The target is a sigma-70 region 4 domain protein from Geodermatophilaceae; domains of this family typically help RNA polymerase recognize promoter DNA. The binder is a 71-residue helical minibinder.

Target sequence: MEPHDRPDHQVRTGGEPAGDDPPLRALAELVAVAEQMAEVTALIREHAAQIRACRREDLPYRDIVLRENRPLIVEVLTDATARFEAAGTRFRQAKAAALREEGMTLEEIGALFGLTRQRISRLLQDARDAAQET

Starting binder sequence: MSLTTQEYRDLLEDALKRLRSLLDDPDATDEEAIEAFLEVYKSVRPWLAAEMGDDPDEAYDRAREILEEIQ

Here is the predicted structure of the unmutated complex.
């Protein structure tokens, strides 16, 4: 009946680790954090709706704030921003390191990234420093 | 003509700088910080599309639609 299947595409399935390809692993983390930023926005808007409902019942702001659970909105935004910045930095470092390992010069990598050779050198040094901590 | 990948990254970095400034400002309102965060999110999606070789303008429009659906 059937012939067959030739797996000529690289498999991946959601949830499998991209663990032996560091740039893909860092990219997956970055995408996940970017999706979480949209979810953080939804949570904040739901919280704002709750505040507006309390104000329609004339609850003073002091009482709304004292009843609010931690963490505060600014703390949520700070944490989400920090997670995104860290993931973005790891992605750029991993991409630069992979290109360097494939034999590209710092100048050639800089041309691809639209960055100076000096900026690429810094990215690679930071990638080495991060790898030493593990 | 669309921007280069680095130009999209530069726009994202500008949005991040503004957000960090507002988060550190004791006089900034929550609404100002939230709006700056939304601008970062809308800048992230076209930058990621550019890095992946996809269409950044479509990614921007999709991000804007997601934010409107949340309201």

The site is almost entirely helical. Its center is a greasy surface built from target residues such as Leu30, Met37, Ala38, Leu77, Ala80 and Phe84, with Thr41 among them. Charged residues sit around it: Arg45 on one side, Glu85, Arg92 and Lys95 on another. The binder's helix 2 supplies much of the contact, helix 1 lies along Phe84 and Glu85, and the C-terminal end reaches Thr41 and Arg45.

All the structures here, and every gain, loss or tie, are computed estimates, not measurements. Each step mutates the best design so far, called the running best.

## Step 1: Leu48Gln and Leu67Ile

Leu48, on helix 2, packs against the target's Leu30. Leu67, on helix 3, packs against the target's Thr41. The first mutation makes a nonpolar side chain polar; the second only changes its shape.

Here's what the pair does to this binder: it lowers predicted affinity sharply, so the start remains the running best. The model finds no reliable placement, leaving no new contacts to read. A polar Gln48 facing Leu30 is a plausible cost, though the two mutations can't be separated.

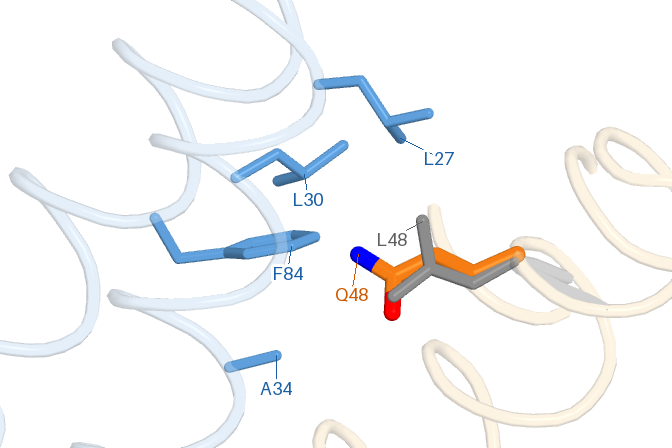
Leu48Gln near target residues Leu27, Leu30, Ala34 and Phe84, with the variant laid onto the earlier pose; old side chain gray, new one orange, target residues blue. The close-ups each come from a single predicted structure, whose polar contacts are dashed; the text goes by what most predictions agree on, which may be fewer bonds.

## Step 2: Leu38Tyr, Tyr41Phe and Ile66Glu

Leu38 packs on the target's Thr41, and Tyr41 on its Met37 and Ala38, both from helix 2. Ile66, on helix 3, only grazes Ala38.

Provided these three mutations are present, the binder's hold on the target is predicted to tighten, and the triple mutant becomes the running best. Tyr38 now reaches Thr41 and Ile44, Phe41 adds Thr41 to its earlier contacts, and Glu66 still only grazes Ala38. The likely reason is extra aromatic contact from helix 2, but the three are not tested apart.

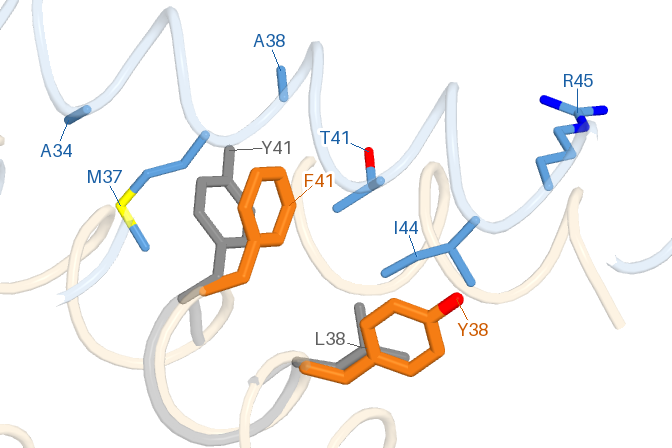
Tyr41Phe and Leu38Tyr beside target residues Ala34, Met37, Ala38, Thr41, Ile44 and Arg45.

## Step 3: Arg20Tyr, Glu51Phe and Glu66Leu

Arg20, on helix 1, forms a salt bridge with the target's Glu85. Glu51, on helix 2, packs on Phe91 and pairs with Lys95. Glu66 makes only its slight contact with Ala38.

As a result of these mutations, predicted affinity toward the target is lost by a wide margin, and they are dropped. No dependable pose emerges. Two charged side chains that face opposite charges are gone, which probably matters, though the share of each is unknown.

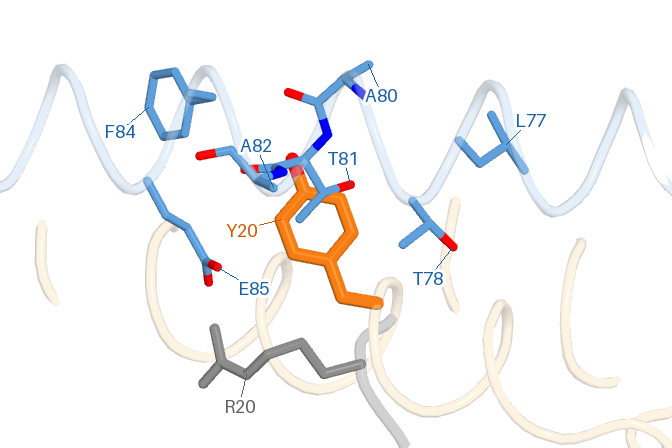
Arg20Tyr near target residues Leu77, Thr78, Ala80, Thr81, Ala82, Phe84 and Glu85, with the variant laid onto the earlier pose.

## Step 4: Gln6Glu and Ile70Ala

Gln6, near the start of helix 1, lightly touches the target's Leu112, Phe113 and Gly114. Ile70, in the C-terminal loop, packs on Thr41 and Arg45.

Here's what the pair does to this binder: it lowers predicted affinity, a plain loss rather than a collapse, and the running best stands. Glu6 keeps only a light touch on Leu112. Ala70 bonds to the target's Arg45 through its own backbone but loses the side-chain packing, probably because alanine is so small.

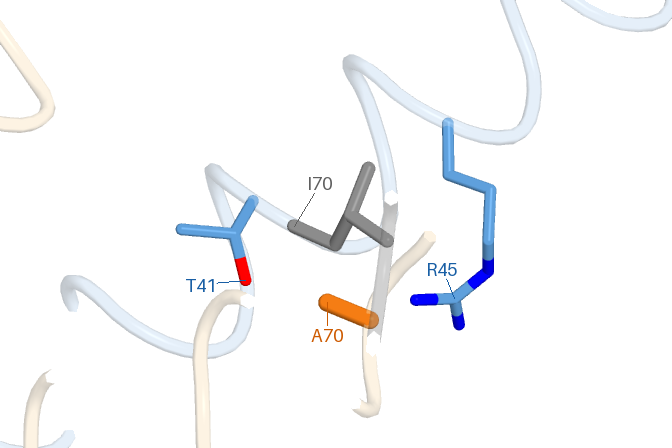
Ile70Ala beside target residues Thr41 and Arg45, with the old binder laid onto the new pose.

## Step 5: Arg20Lys, Leu48Glu and Leu67Ala

Arg20 again starts out paired with the target's Glu85, Leu48 packed on Leu30 and Leu67 packed on Thr41. Lysine keeps the positive charge at 20, while the other two mutations introduce a charge and trim a side chain.

Provided these mutations are present, the binder's hold is predicted to loosen severely; none is kept. The model gives no trustworthy interface. A charged Glu48 against nonpolar Leu30 is a reasonable suspect, but not an isolated one.

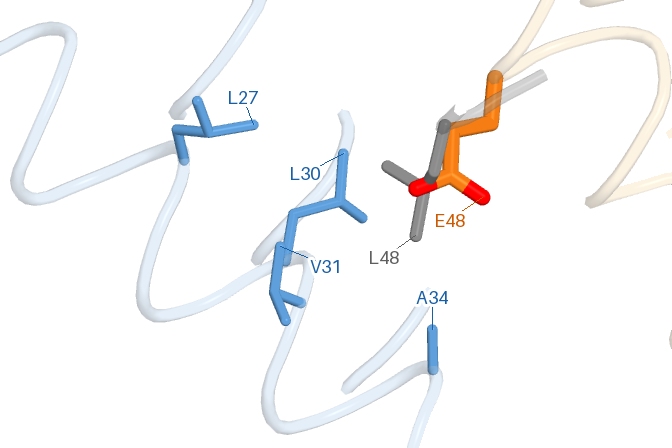
Leu48Glu near target residues Leu27, Leu30, Val31 and Ala34.

## Step 6: Gln6Ala, Arg9Leu and Phe41Trp

Gln6 makes light contact with the target's Leu112, Phe113 and Gly114. Arg9, on helix 1, sits close to Arg92, a like charge. Phe41 packs on Met37, Ala38 and Thr41.

As a result of these mutations, predicted affinity is lost, and heavily, so the running best is unchanged. The binder has no settled pose. Removing Arg9's like-charge neighbor problem does not rescue the combination; the larger Trp41 may simply fit poorly.

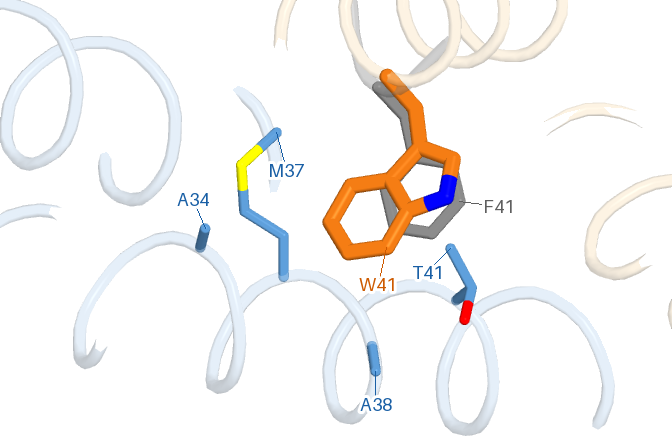
Phe41Trp beside target residues Ala34, Met37, Ala38 and Thr41.

## Step 7: Leu23Val and Ala33Ile

Leu23, late in helix 1, packs on the target's Leu77. Ala33, early in helix 2, barely reaches the same residue. One mutation removes bulk and the other adds it.

Here's what they do to this binder: together they lower predicted affinity drastically, and they are set aside. No pose is reliable enough to show contacts. Both change side-chain size near Leu77, so a disturbed fit is likely, but which one does the harm is open.

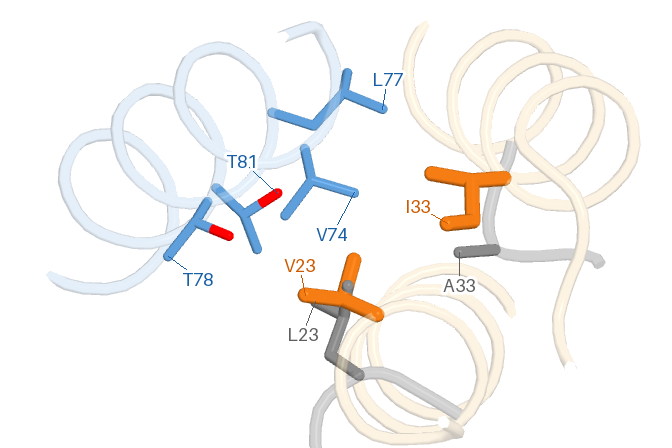
Leu23Val and Ala33Ile near target residues Val74, Leu77, Thr78 and Thr81.

## Step 8: Val44Phe and Arg45Ala

Val44, on helix 2, packs between the target's Met37 and Phe84. The binder's Arg45, next along, lightly touches Ala34 or its neighbor Ala38; in this model it is Ala38.

Provided both mutations are present, the binder's hold is predicted to loosen greatly, and the running best carries on. Again the placement is uncertain. Phe44 may be too large for a spot that valine fills, though the loss of Arg45 could contribute too.

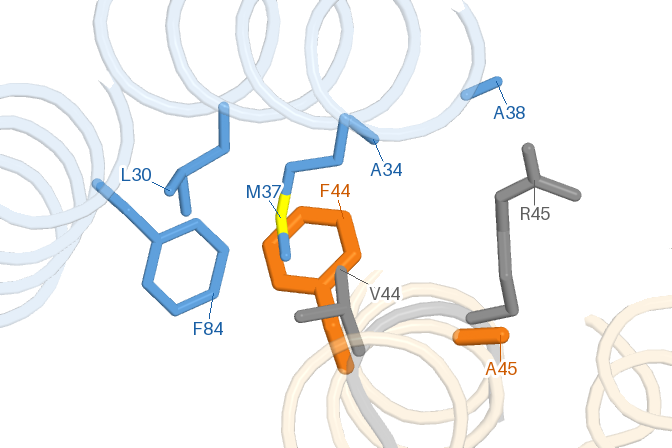
Val44Phe and Arg45Ala beside target residues Leu30, Ala34, Met37, Ala38 and Phe84.

## Step 9: Gln6Glu, Phe41Gln and Ile70Glu

Gln6 brushes the target's Leu112, Phe113 and Gly114. Phe41 packs on Met37, Ala38 and Thr41, and Ile70 on Thr41 and Arg45.

As a result of these mutations, predicted affinity is lost on a large scale, and none goes forward. Glu6 packs on Gly114. Gln41 keeps Ala38 and gains a hydrogen bond to Thr41, but loses Met37. Glu70 only grazes Ala38, and Leu67 lets go of Thr41. Swapping aromatic Phe41 for a polar side chain probably weakens the greasy contact.

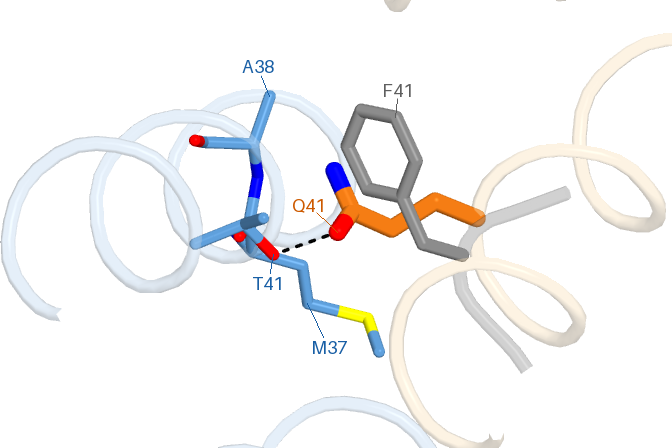
Phe41Gln near target residues Met37, Ala38 and Thr41.

## Step 10: Phe37Trp and Ile70Glu

Phe37 sits at the center of helix 2's contact, packing on the target's Met37, Val40, Leu77 and Ala80. Ile70 packs on Thr41 and Arg45.

Here's what the pair does to this binder: it raises predicted affinity, and both mutations join the running best. Trp37 keeps all four of the old contacts and adds a hydrogen bond to Thr41. Glu70 forms a salt bridge with the target's Arg45, while Leu67 loses its packing on Thr41. The larger aromatic and the new charge pair both plausibly help; their shares are unresolved.

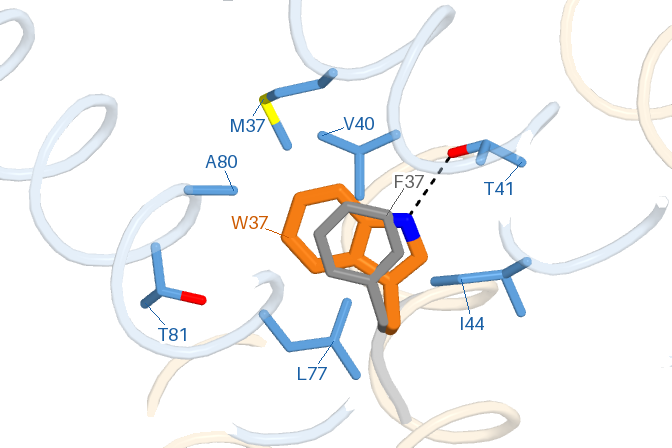
Phe37Trp beside target residues Met37, Val40, Thr41, Ile44, Leu77, Ala80 and Thr81.

## Step 11: Tyr38Leu and Arg45Met

Tyr38 packs on the target's Thr41 and Arg45. The binder's own Arg45 lightly touches Ala34 and Ala38.

Provided these mutations are present, the binder's hold is predicted to loosen badly, so Tyr38 and Arg45 stay. Leu38 barely meets Thr41 and Arg45, and Met45 barely meets Ala34, although Leu16 gains contact with Glu85. Losing the aromatic ring at 38 likely accounts for some of the thinner contact.

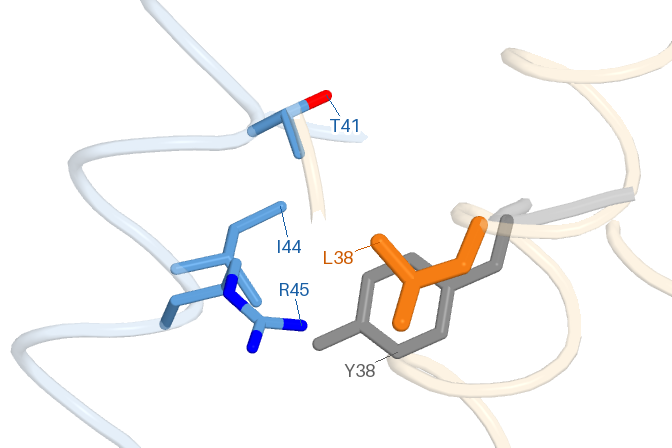
Tyr38Leu near target residues Thr41, Ile44 and Arg45.

## Step 12: Trp37Val and Leu67Gln

Trp37 holds Met37, Val40, Leu77 and Ala80 and hydrogen-bonds to Thr41. Leu67 now touches Thr41 and Arg45 only lightly.

As a result of these mutations, predicted affinity is lost by a large amount, and the running best is retained. No confident contacts remain to compare. Valine is much smaller than tryptophan and can't hydrogen-bond through its side chain, a likely cost, though Leu67Gln may add to it.

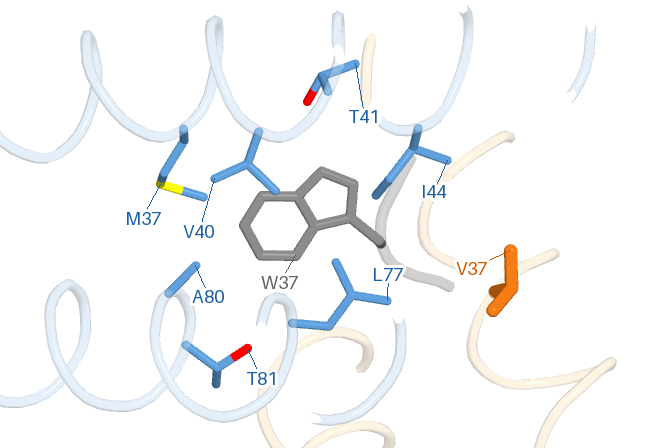
Trp37Val beside target residues Met37, Val40, Thr41, Ile44, Leu77, Ala80 and Thr81, with the variant laid onto the earlier pose.

## Step 13: Pro26Gly and Glu70Ile

Pro26 lies in the loop between helices 1 and 2 and has no steady target contact. Glu70 packs on the target's Arg45 and forms a salt bridge with it; the mutation restores the original isoleucine.

Here's what the pair does to this binder: it raises predicted affinity, and this version becomes the running best. Ile70 packs on Ala38, Thr41, Ala42 and Arg45, and its backbone hydrogen-bonds to Arg45. Arg20 also packs on Glu85. Broader nonpolar contact may outweigh the lost salt bridge; Gly26 still touches nothing, so any contribution from it is unexplained.

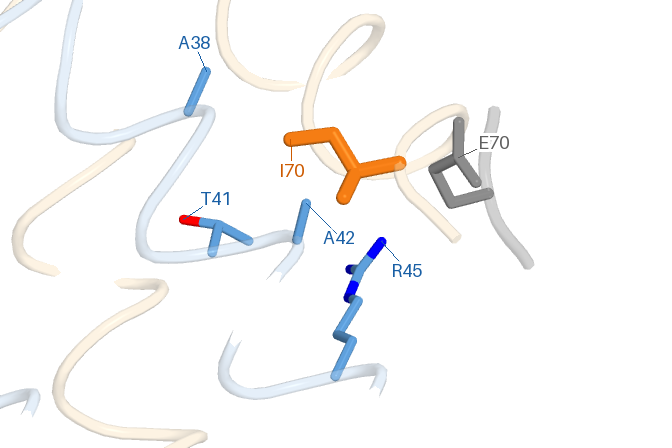
Glu70Ile near target residues Ala38, Thr41, Ala42 and Arg45, with the old binder laid onto the new pose.

## Step 14: Arg45Leu and Ile70Tyr

The binder's Arg45 now hydrogen-bonds through its side chain to the backbone of the target's Ala34. Ile70 has the broad contacts just described.

Provided both mutations are present, the binder's hold is predicted to loosen markedly, and neither is adopted. Leu45 has no steady contact, and Tyr70 keeps only the target's Arg45. Phe41 loses Met37, while Leu23 gains Thr78 and Glu66 gains a backbone bond to Arg45. Leucine can't replace arginine's hydrogen bond, which is one likely cost.

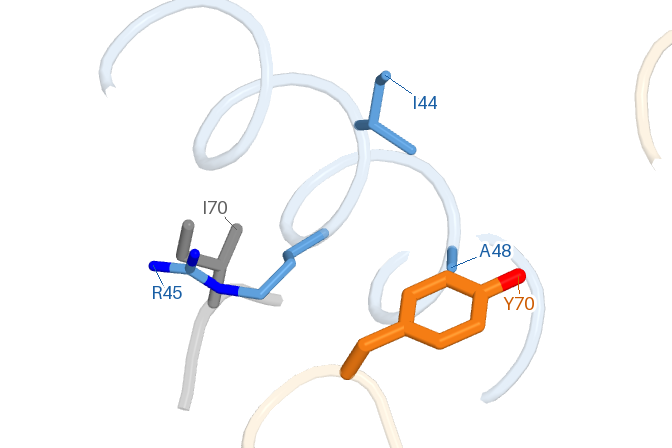
Ile70Tyr beside target residues Ile44, Arg45 and Ala48, with the old binder laid onto the new pose.

## Step 15: Trp47Tyr and Met52Val

Trp47, on helix 2, packs on the target's Leu30 and Phe91. Met52, near that helix's end, packs on Leu27 and Val31.

As a result of these mutations, predicted affinity is neither gained nor lost to any clear degree, and the running best keeps Trp47 and Met52. Tyr47 and Val52 touch the target only lightly, and Arg20 loses Glu85, while Gln6 gains Phe113. The contacts look thinner overall and don't explain the tie.

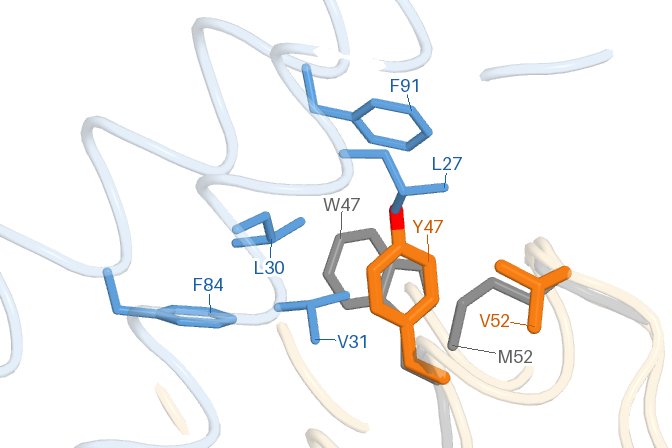
Trp47Tyr and Met52Val near target residues Leu27, Leu30, Val31, Phe84 and Phe91.

## Step 16: Val44Met, Arg45Tyr and Leu67Ile

Val44 packs on the target's Met37 and Phe84, and the binder's Arg45 hydrogen-bonds to Ala34's backbone. Leu67 packs on the target's Arg45 and bonds to it through its own backbone.

Here's what the three do to this binder: they lower predicted affinity heavily, and all are rejected. Met44 keeps its neighbors and adds Ala34; Tyr45 keeps the hydrogen bond and packs on Ala34. Ile67, however, makes only light contact, and Leu48 loses Val31, though Phe41 gains Thr41. These mixed changes don't account for so large a drop.

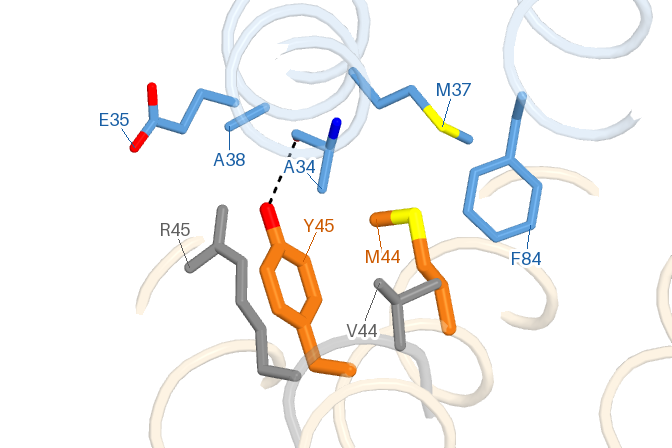
Val44Met and Arg45Tyr beside target residues Ala34, Glu35, Met37, Ala38 and Phe84.

## Step 17: Leu19Asp, Asp30Phe and Ile70Glu

Leu19, on helix 1, grazes the target's Thr81. Asp30, at the start of helix 2, packs on Ile73. Ile70 holds Ala38, Thr41, Ala42 and Arg45.

Provided these mutations are present, the binder's hold is predicted to loosen profoundly, and the running best survives. No reliable pose is left. Replacing nonpolar Leu19 and Ile70 with acidic residues is a likely burden, but the three effects are entangled.

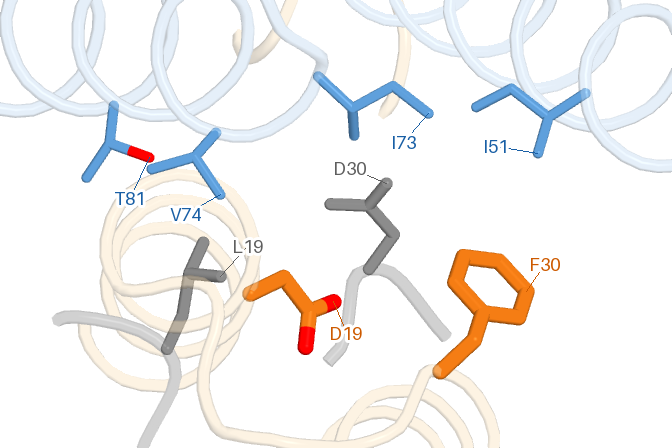
Asp30Phe and Leu19Asp near target residues Ile51, Ile73, Val74 and Thr81, with the variant laid onto the earlier pose.

## The final design and what the target wants

The overall best is the design from step 13, predicted to be far better than the start. It carries Pro26Gly, Phe37Trp, Leu38Tyr, Tyr41Phe and Ile66Glu, with Ile70 back in place.

Final binder sequence: MSLTTQEYRDLLEDALKRLRSLLDDGDATDEEAIEAWYEVFKSVRPWLAAEMGDDPDEAYDRAREELEEIQ

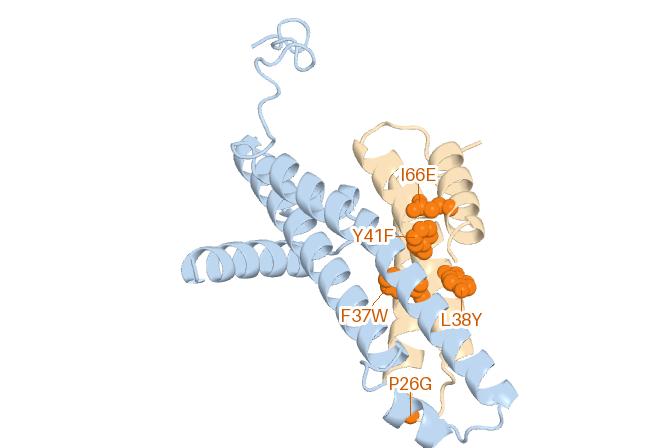
The whole final complex, with the target pale blue, the binder pale orange and the side chains that differ from the start as orange spheres.

The predictions favor a binder whose helix 2 lays aromatic side chains over the target's greasy center: Trp37 against Met37, Val40, Leu77 and Ala80, and Phe41 against Met37 and Ala38. Tyr38 suits the edge near Thr41 and Arg45. Nonpolar Leu48 suits Leu30, and both polar or charged replacements there come with large predicted losses. At position 70, isoleucine is favored; glutamate can work alongside Trp37, but alanine and tyrosine appear only in weaker combinations.

Around the rim, charge matters: Arg20 faces Glu85, and Glu51 faces Lys95. The binder's Arg45 is also worth keeping, since every combination that replaces it does badly, even one that preserves its hydrogen bond. Changes of size at Leu23, Val44 and Leu67 are best approached with caution, while Trp47 and Met52 seem more forgiving. Most of these mutations are tested in groups, so they are guides to the next single-mutation test, not settled rules, and whether the design really binds remains unknown.